# Interface mutations in a minibinder against a ribonuclease P protein

The target was the protein component of ribonuclease P from Mesorhizobium japonicum, part of the enzyme that matures the 5′ ends of transfer RNAs. The site spanned helices, a strand and a loop, and combined many basic side chains with a few hydrophobic ones.

Target sequence: MGQNPKRLLKRAEFLAVRRGEKRRGRFFLVEVLDRGDGGVPRVGYTVTKKVGNAVVRNRVRRRLKEAVRVHAADDMVPGNDYVIVGRDDALRAPFGQLKAELSRRFRGTR

Starting binder, a helical design of 89 residues: SERRRLRRELEELLDDIEDAIDAIEGGEFARLWRTLEQAEKVAKRMSPRNRRRVERLIERIDDVSPADRGEFRRLLKELADVVEEEFAQ

Folding the sequences together gives this model.
């Protein structure tokens, strides 16, 4: 059933994903790297400084993590690494829209 | 001036370090690594002593186990202390 993605943790992992494909959405940017190994997807989260102070940014990170945990993880492609970069629109986005947009970015559809 | 510009960057870096500490507590490491990149860039314009201290702290942070959130927090606070010393000069 549902996949539980692993977290991107190491510096080199994040650097590699940052050089990959950029998939822009309404509320965030998703950086994507195909590792080529078909293994468990991995995910990382960050938020741009323009969103607000540390409290506001932490709230956005939590919303993104929850959206991935509940629904969007099923759309992650085996062998891919993803970094989700939250933007200021993500703070007030309805949760359902956030989930749907993440799913589209994970699948790669417009 | 160059020193005034450096002071603004040091202030930003301190904010970034605090944000990274909060992010690590939530298990999110992307903020940490972006912050360390900025620290490396700013360190090149610090005093030679503080540059070396920053570079050593970054190496130590790179080696911390992801499970050891307390060690990340401790080292990031040490990094902030060095940045504050540079700011005060």
């Amino acid at each position: 059933m549902g996949q539980n993605p692993k977290r991107l943790l190491k510096r080199a992992e994040f650097l590699a994903v940052r050089r990959g494909e950029k998939r822009r959405g309404r509320f965030f940017l998703v950086e994507v790297l195909d590792r080529g190994d078909g293994g468990v997807p991995r995910v990382g989260y960050t938020v741009t400084k323009k969103v607000g102070n540390a409290v506001v940014r932490n709230r956005v990170r939590r919303r993104l993590k929850e959206a991935v945990r509940v629904h969007a993880a099923d759309d992650m492609v085996p062998g891919n690494d993803y970094v989700i970069v939250g933007r200021d629109d993500a703070l007030r986005a309805p949760f359902g829209q956030l989930k749907a947009e993440l799913s589209r970015r994970f699948r790669g559809t417009r | 001036s160059e020193r005034r510009r450096l002071r603004r960057e040091l202030e930003e870096l301190l904010d970034d370090i605090e944000d990274a500490i909060d992010a690590i507590e939530g298990g999110e490491f992307a903020r940490l690594w972006r912050t360390l990149e900025q620290a490396e860039k700013v360190a090149k314009r610090m005093s030679p002593r503080n540059r070396r201290r920053v570079e050593r702290l970054i190496e130590r942070i790179d080696d911390v186990s992801p499970a050891d959130r307390g060690e990340f927090r401790r080292l990031l606070k040490e990094l902030a202390d060095v940045v504050e010393e540079e700011f005060a000069q």

All structures and binding outcomes were computed predictions of the interface and its quality, and none was checked by experiment. At each step a script introduced mutations into the current lead, the best binder so far, and the variant was compared with that lead.

## The rim and the basic face

Step 1, L36F, was predicted to impair binding severely. L36, in binder helix 2, had only grazed target R11, and the variant could not be placed reliably on the target. So marginal a contact did not explain the loss, although a bulkier ring may have disturbed local packing.

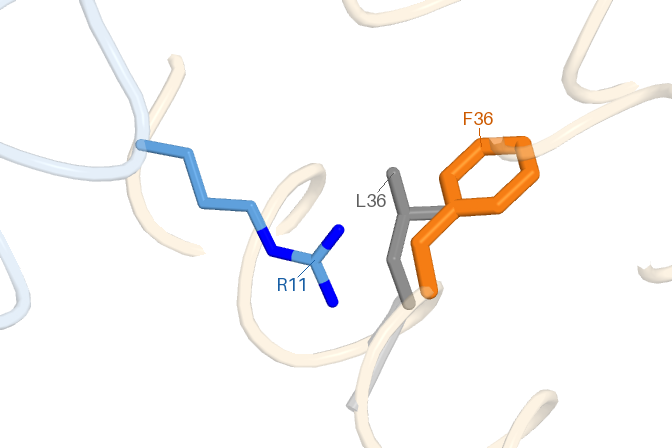
L36F overlaid on the earlier pose near target R11, with the old side chain in gray, the new one in orange and target residues in blue. The close-ups each come from a single predicted structure, whose polar contacts are dashed; the text follows the consensus of the predictions, so the two can differ.

In step 2, E28M decreased predicted affinity. From the loop preceding binder helix 2, E28 had formed salt bridges with target R7 and K65 and rested against target R61 and K65. The variant had no dependable binding geometry, plausibly because methionine offers similar reach without the complementary charge.

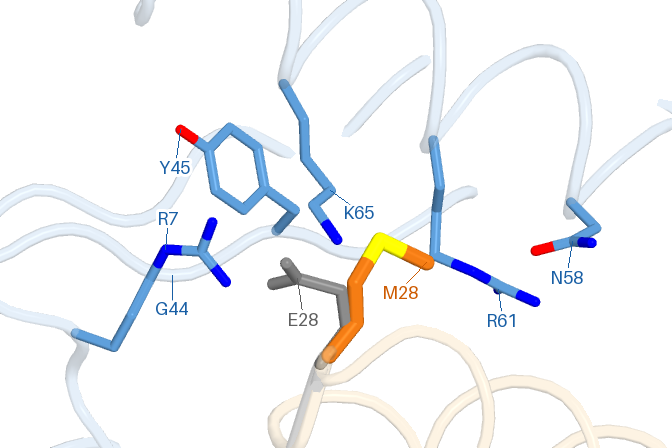
E28M overlaid on the earlier pose among target R7, Y45, R61 and K65.

Step 3 combined E28K+L36F, and predicted binding was much weaker. No credible arrangement of the complex emerged. Lysine would be expected to repel the basic target residues around binder position 28, but L36F had been very damaging alone, so the cost of the charge reversal was unclear.

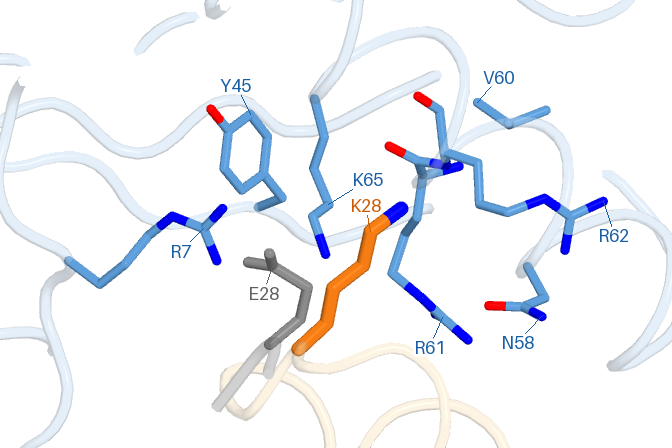
E28K overlaid on the earlier pose near target R7, R61, R62 and K65.

The predicted effect of D19E in step 4 was negative. D19, in binder helix 1, had paired with target R57 and R61, whereas the variant's placement was uncertain. Because the charge was preserved, the extra methylene probably positioned the carboxylate less well.

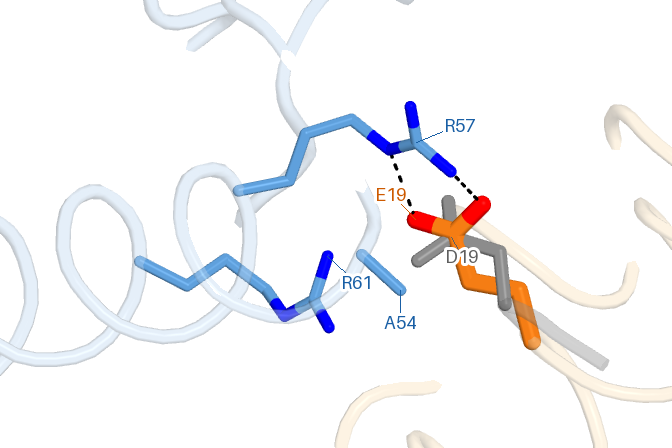
D19E with target A54, R57 and R61.

With A23R in step 5, predicted affinity fell sharply. A23, in binder helix 1, had lain just within reach of target R61. The variant gave no reliable pose, but a long cationic side chain there could have caused both crowding and repulsion.

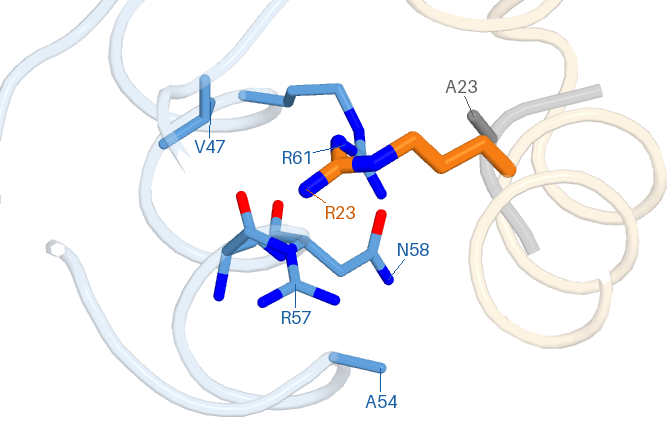
A23R overlaid on the earlier pose near target V47, R57, N58 and R61.

Step 6, D16G, weakened predicted binding. D16 of binder helix 1 had leaned on target K49 and formed a salt bridge with it, and the variant could not be positioned with confidence. Glycine removes the carboxylate and may also have loosened the helix. The starting design remained the current lead.

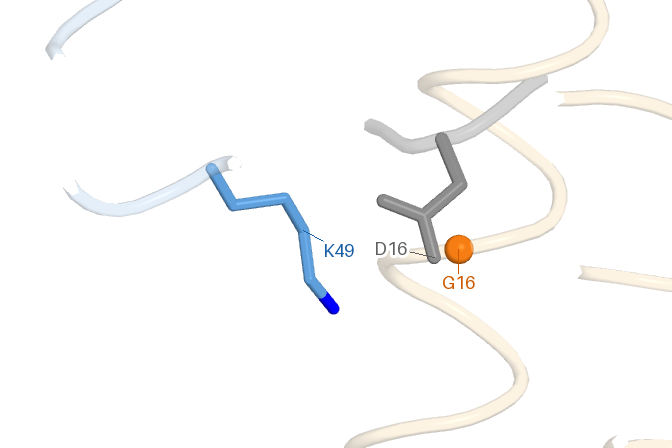
D16G beside target K49.

## The target strand and neighboring arginines

In step 7, R31Q was predicted to improve binding. R31, in binder helix 2, had only brushed target T46, V47 and K49. Glutamine packed against target T46 and R61 and formed hydrogen bonds with the target's V47 backbone and with R61. A neutral amide, able to donate and accept hydrogen bonds, apparently suited this basic surface better than another positive charge.

Elsewhere, binder D15 gained a salt bridge with target R57, and binder A30 exchanged contact with target T46 for G44. Binder F29 lost its packing against target F14, and binder R34 its salt bridge with target E31. R31Q was carried forward.

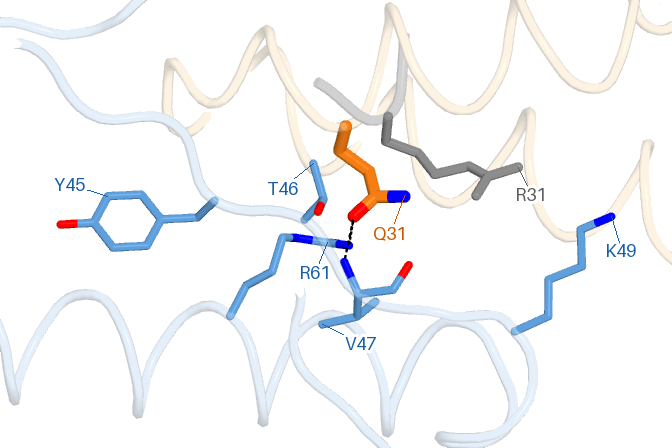
R31Q with target Y45, T46, V47, K49 and R61.

D15N, in step 8, left predicted binding essentially unchanged. In binder helix 1, D15 had made a salt bridge and a backbone hydrogen bond with target R57, which asparagine scarcely reached. These interactions therefore seemed dispensable, but the mutation was not kept.

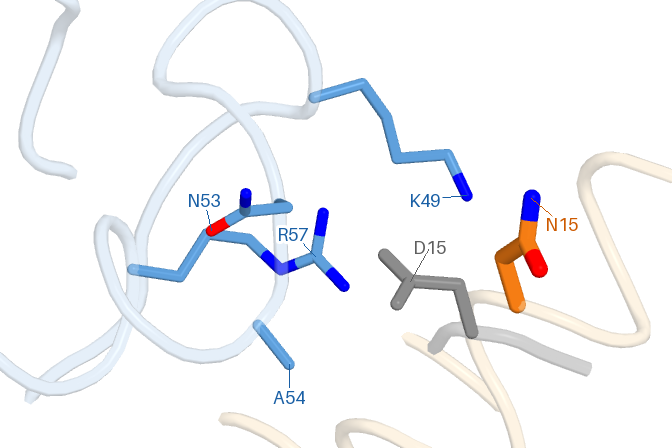
D15N with target K49, N53, A54 and R57.

Predicted affinity decreased with D19H in step 9. Histidine still lay against target R57 but lacked the aspartate's salt bridges to target R57 and R61. Binder Q31 also traded its hydrogen bond with target R61 for one with T46, and binder R34 again paired with target E31. Together with D19E, this suggested that the position favored a short acid.

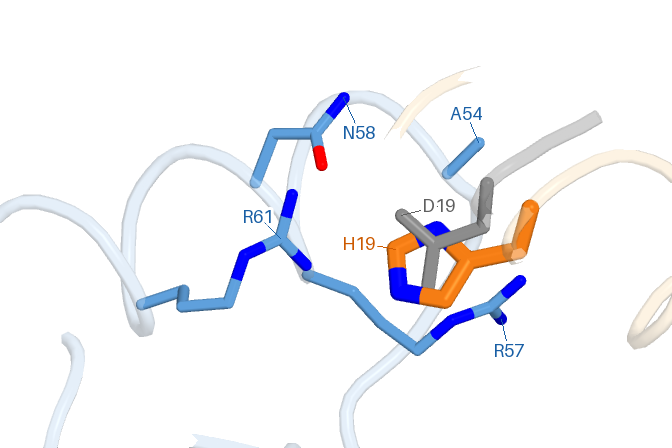
D19H with target A54, R57, N58 and R61.

## The patch around target F14

Step 10, W33G, had a strongly negative predicted effect. W33, in binder helix 2, had packed against target K10, R11 and F14 while hydrogen bonding to the backbone of target L9. Without the side chain, no trustworthy model of the complex was obtained, suggesting that the indole served as an anchor.

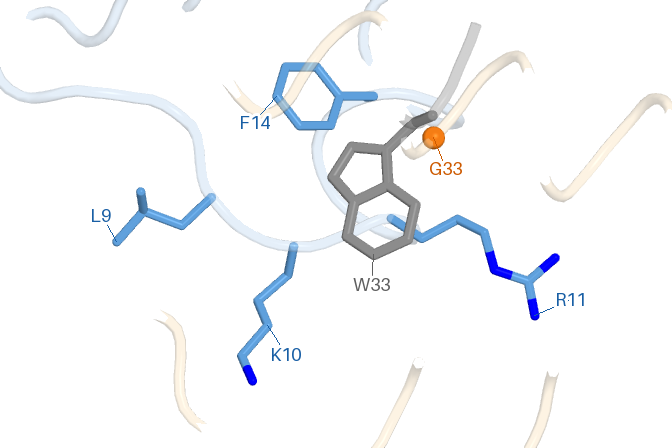
W33G with target L9, K10, R11 and F14.

In step 11, W33L made predicted binding far weaker. The binder's placement was again unresolved. Leucine is hydrophobic and favors helices, so glycine's flexibility was unlikely to be the whole explanation at this position. Both replacements lacked tryptophan's broad ring and its hydrogen bond donor.

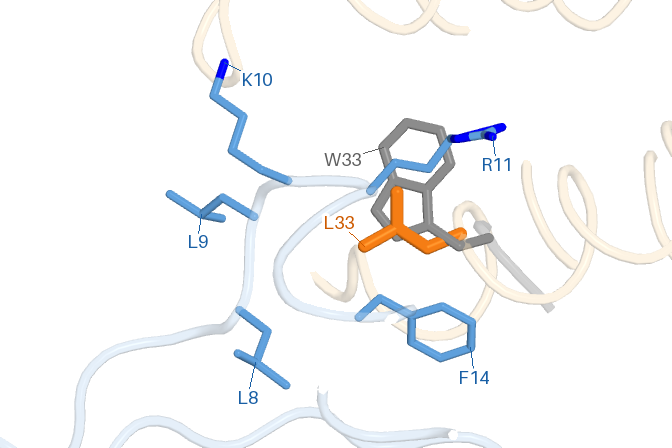
W33L with target L8, L9, K10, R11 and F14.

R34A increased predicted affinity in step 12. The arginine in binder helix 2 had rested on target T46, whereas alanine packed against target F14. A methyl group probably suited this hydrophobic spot, and shedding a positive charge may have eased repulsion from the basic target. The current lead now carried R31Q+R34A.

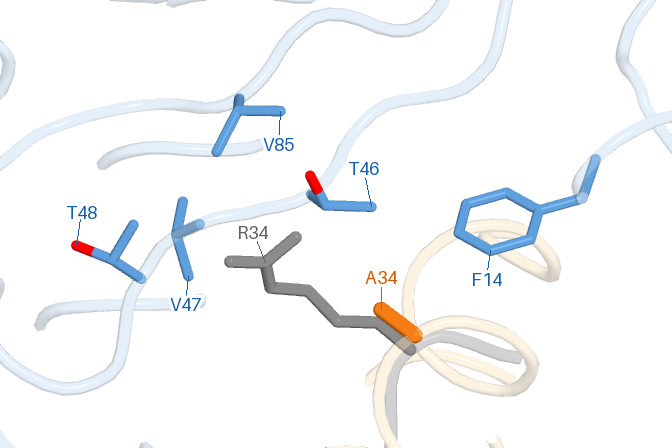
R34A with target F14, T46, V47, T48 and V85.

## Contacts around target R61

Step 13, E28D, had an approximately neutral predicted effect. Aspartate kept the salt bridges with target R7 and K65 and gained a salt bridge and packing with target R61, but lost the packing and backbone hydrogen bond with target Y45. Binder D19 also met target A54, and the backbone of binder G27 hydrogen bonded to target R7. Gains and losses apparently balanced, implying that charge mattered more than length here. E28 was retained.

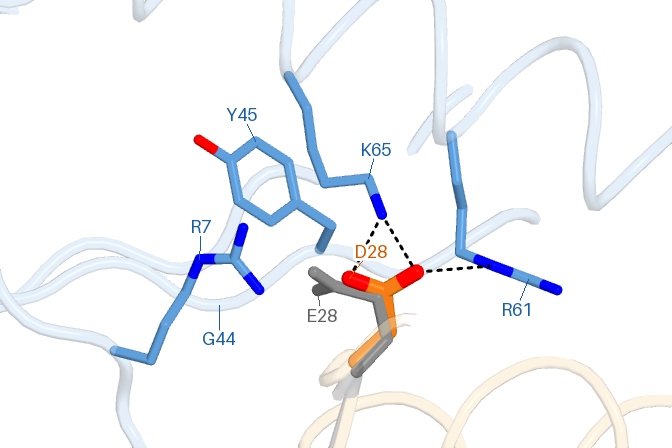
E28D with target R7, G44, Y45, R61 and K65.

Q31E, in step 14, was predicted to impair binding. Glutamate formed a salt bridge with target R61 and a hydrogen bond with target T46, but the bond to the target's V47 backbone disappeared. Binder A30 gained contact with target Y45, while binder D19 stopped packing against target R57. A carboxylate cannot donate a hydrogen bond as an amide does, and the backbone interaction was probably worth more than the added charge pair.

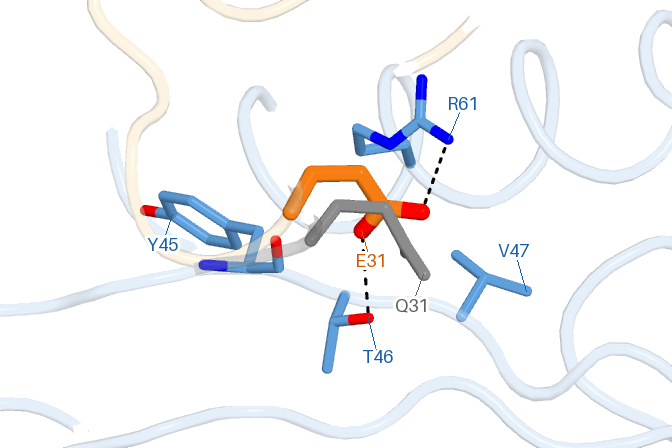
Q31E with target Y45, T46, V47 and R61.

## The target helix from R11 to R18

Step 15 introduced T35G+E37V, and predicted binding was stronger. Both positions lay in binder helix 2, and position 35 made no persistent target contact before or after. At position 37, a salt bridge with target R18 gave way to light contact with target F14 and L15.

Binder D15 also gained packing against target K49, while binder E12 lost its salt bridge with that lysine. Binder D19 lost its packing against target R57 and its salt bridge with target R61. Valine may have suited the hydrophobic patch, but the contacts did not clearly explain the gain, and neither mutation was tested alone. Both entered the current lead.

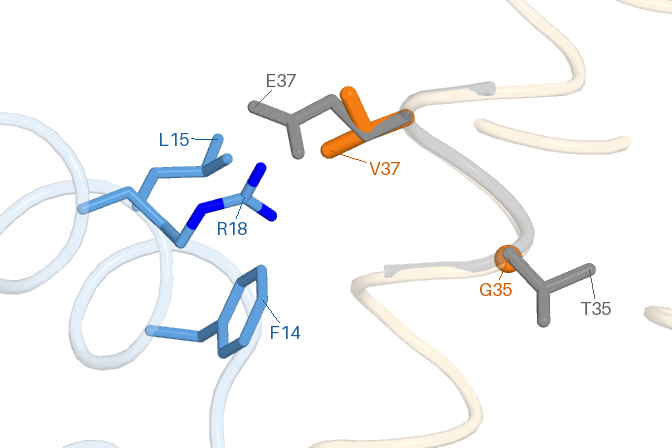
T35G+E37V with target F14, L15 and R18.

The predicted effect of G27E+A34F in step 16 was negative. Binder loop position 27 only skimmed target R7 with either residue. Phenylalanine kept alanine's faint contacts with target F14, R18 and T46 and extended them to V47 and T48, without firm packing. The result was compatible with a preference for a small residue at position 34, although either mutation could have been responsible.

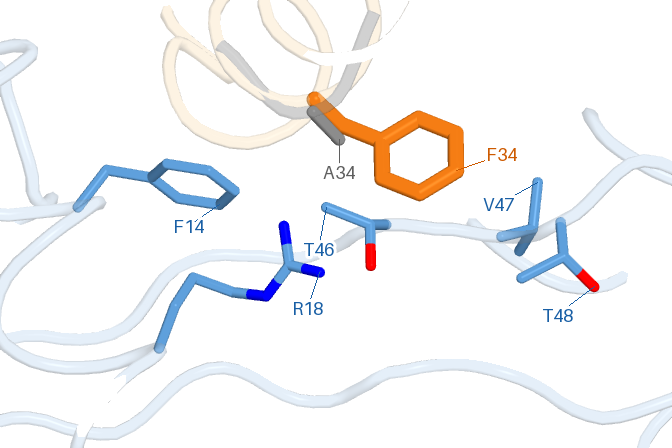
A34F with target F14, R18, T46, V47 and T48.

In step 17, D62Q decreased predicted affinity. D62, in binder helix 3, had packed against target R11, and glutamine kept that contact and added a hydrogen bond. The contacts thus did not account for the decline, though removing a negative charge near the arginine may have contributed.

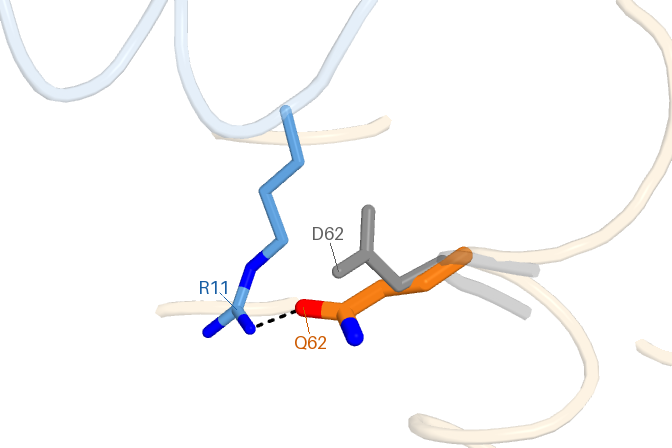
D62Q beside target R11.

## The interface as a whole

The best design came from step 15 and carried R31Q+R34A+T35G+E37V. Its interface was modelled with confidence, and its predicted binding was much stronger than that of the starting design.

Final binder sequence: SERRRLRRELEELLDDIEDAIDAIEGGEFAQLWAGLVQAEKVAKRMSPRNRRRVERLIERIDDVSPADRGEFRRLLKELADVVEEEFAQ

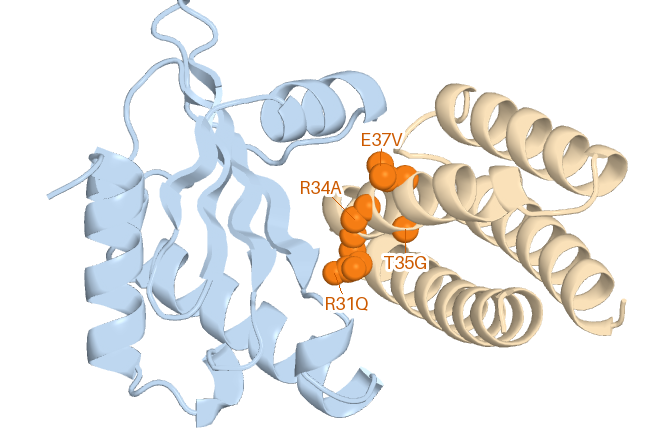
The final complex, with the target in pale blue, the binder in pale orange and the side chains changed by R31Q+R34A+T35G+E37V as orange spheres.

The predictions favored a binder with tryptophan at position 33, covering target K10, R11 and F14, and glutamine at position 31, reaching the target's V47 backbone and R61. Acidic binder residues flanked this center: D16 toward target K49, aspartate specifically at position 19 toward target R57, either acid at position 28 toward target R7 and K65, and D62 near target R11. Beside target F14, alanine was preferred at binder position 34, while binder G35 and V37 were supported only as a pair.

The predictions disfavored arginine at binder positions 23, 31 and 34, phenylalanine at 36, the G27E+A34F combination, and smaller replacements for W33. Removing the flanking acids was also unfavorable, yet a new salt bridge did not guarantee a predicted gain. Negative charge appeared most useful where it complemented the basic surface while leaving the central packing and hydrogen bonds intact.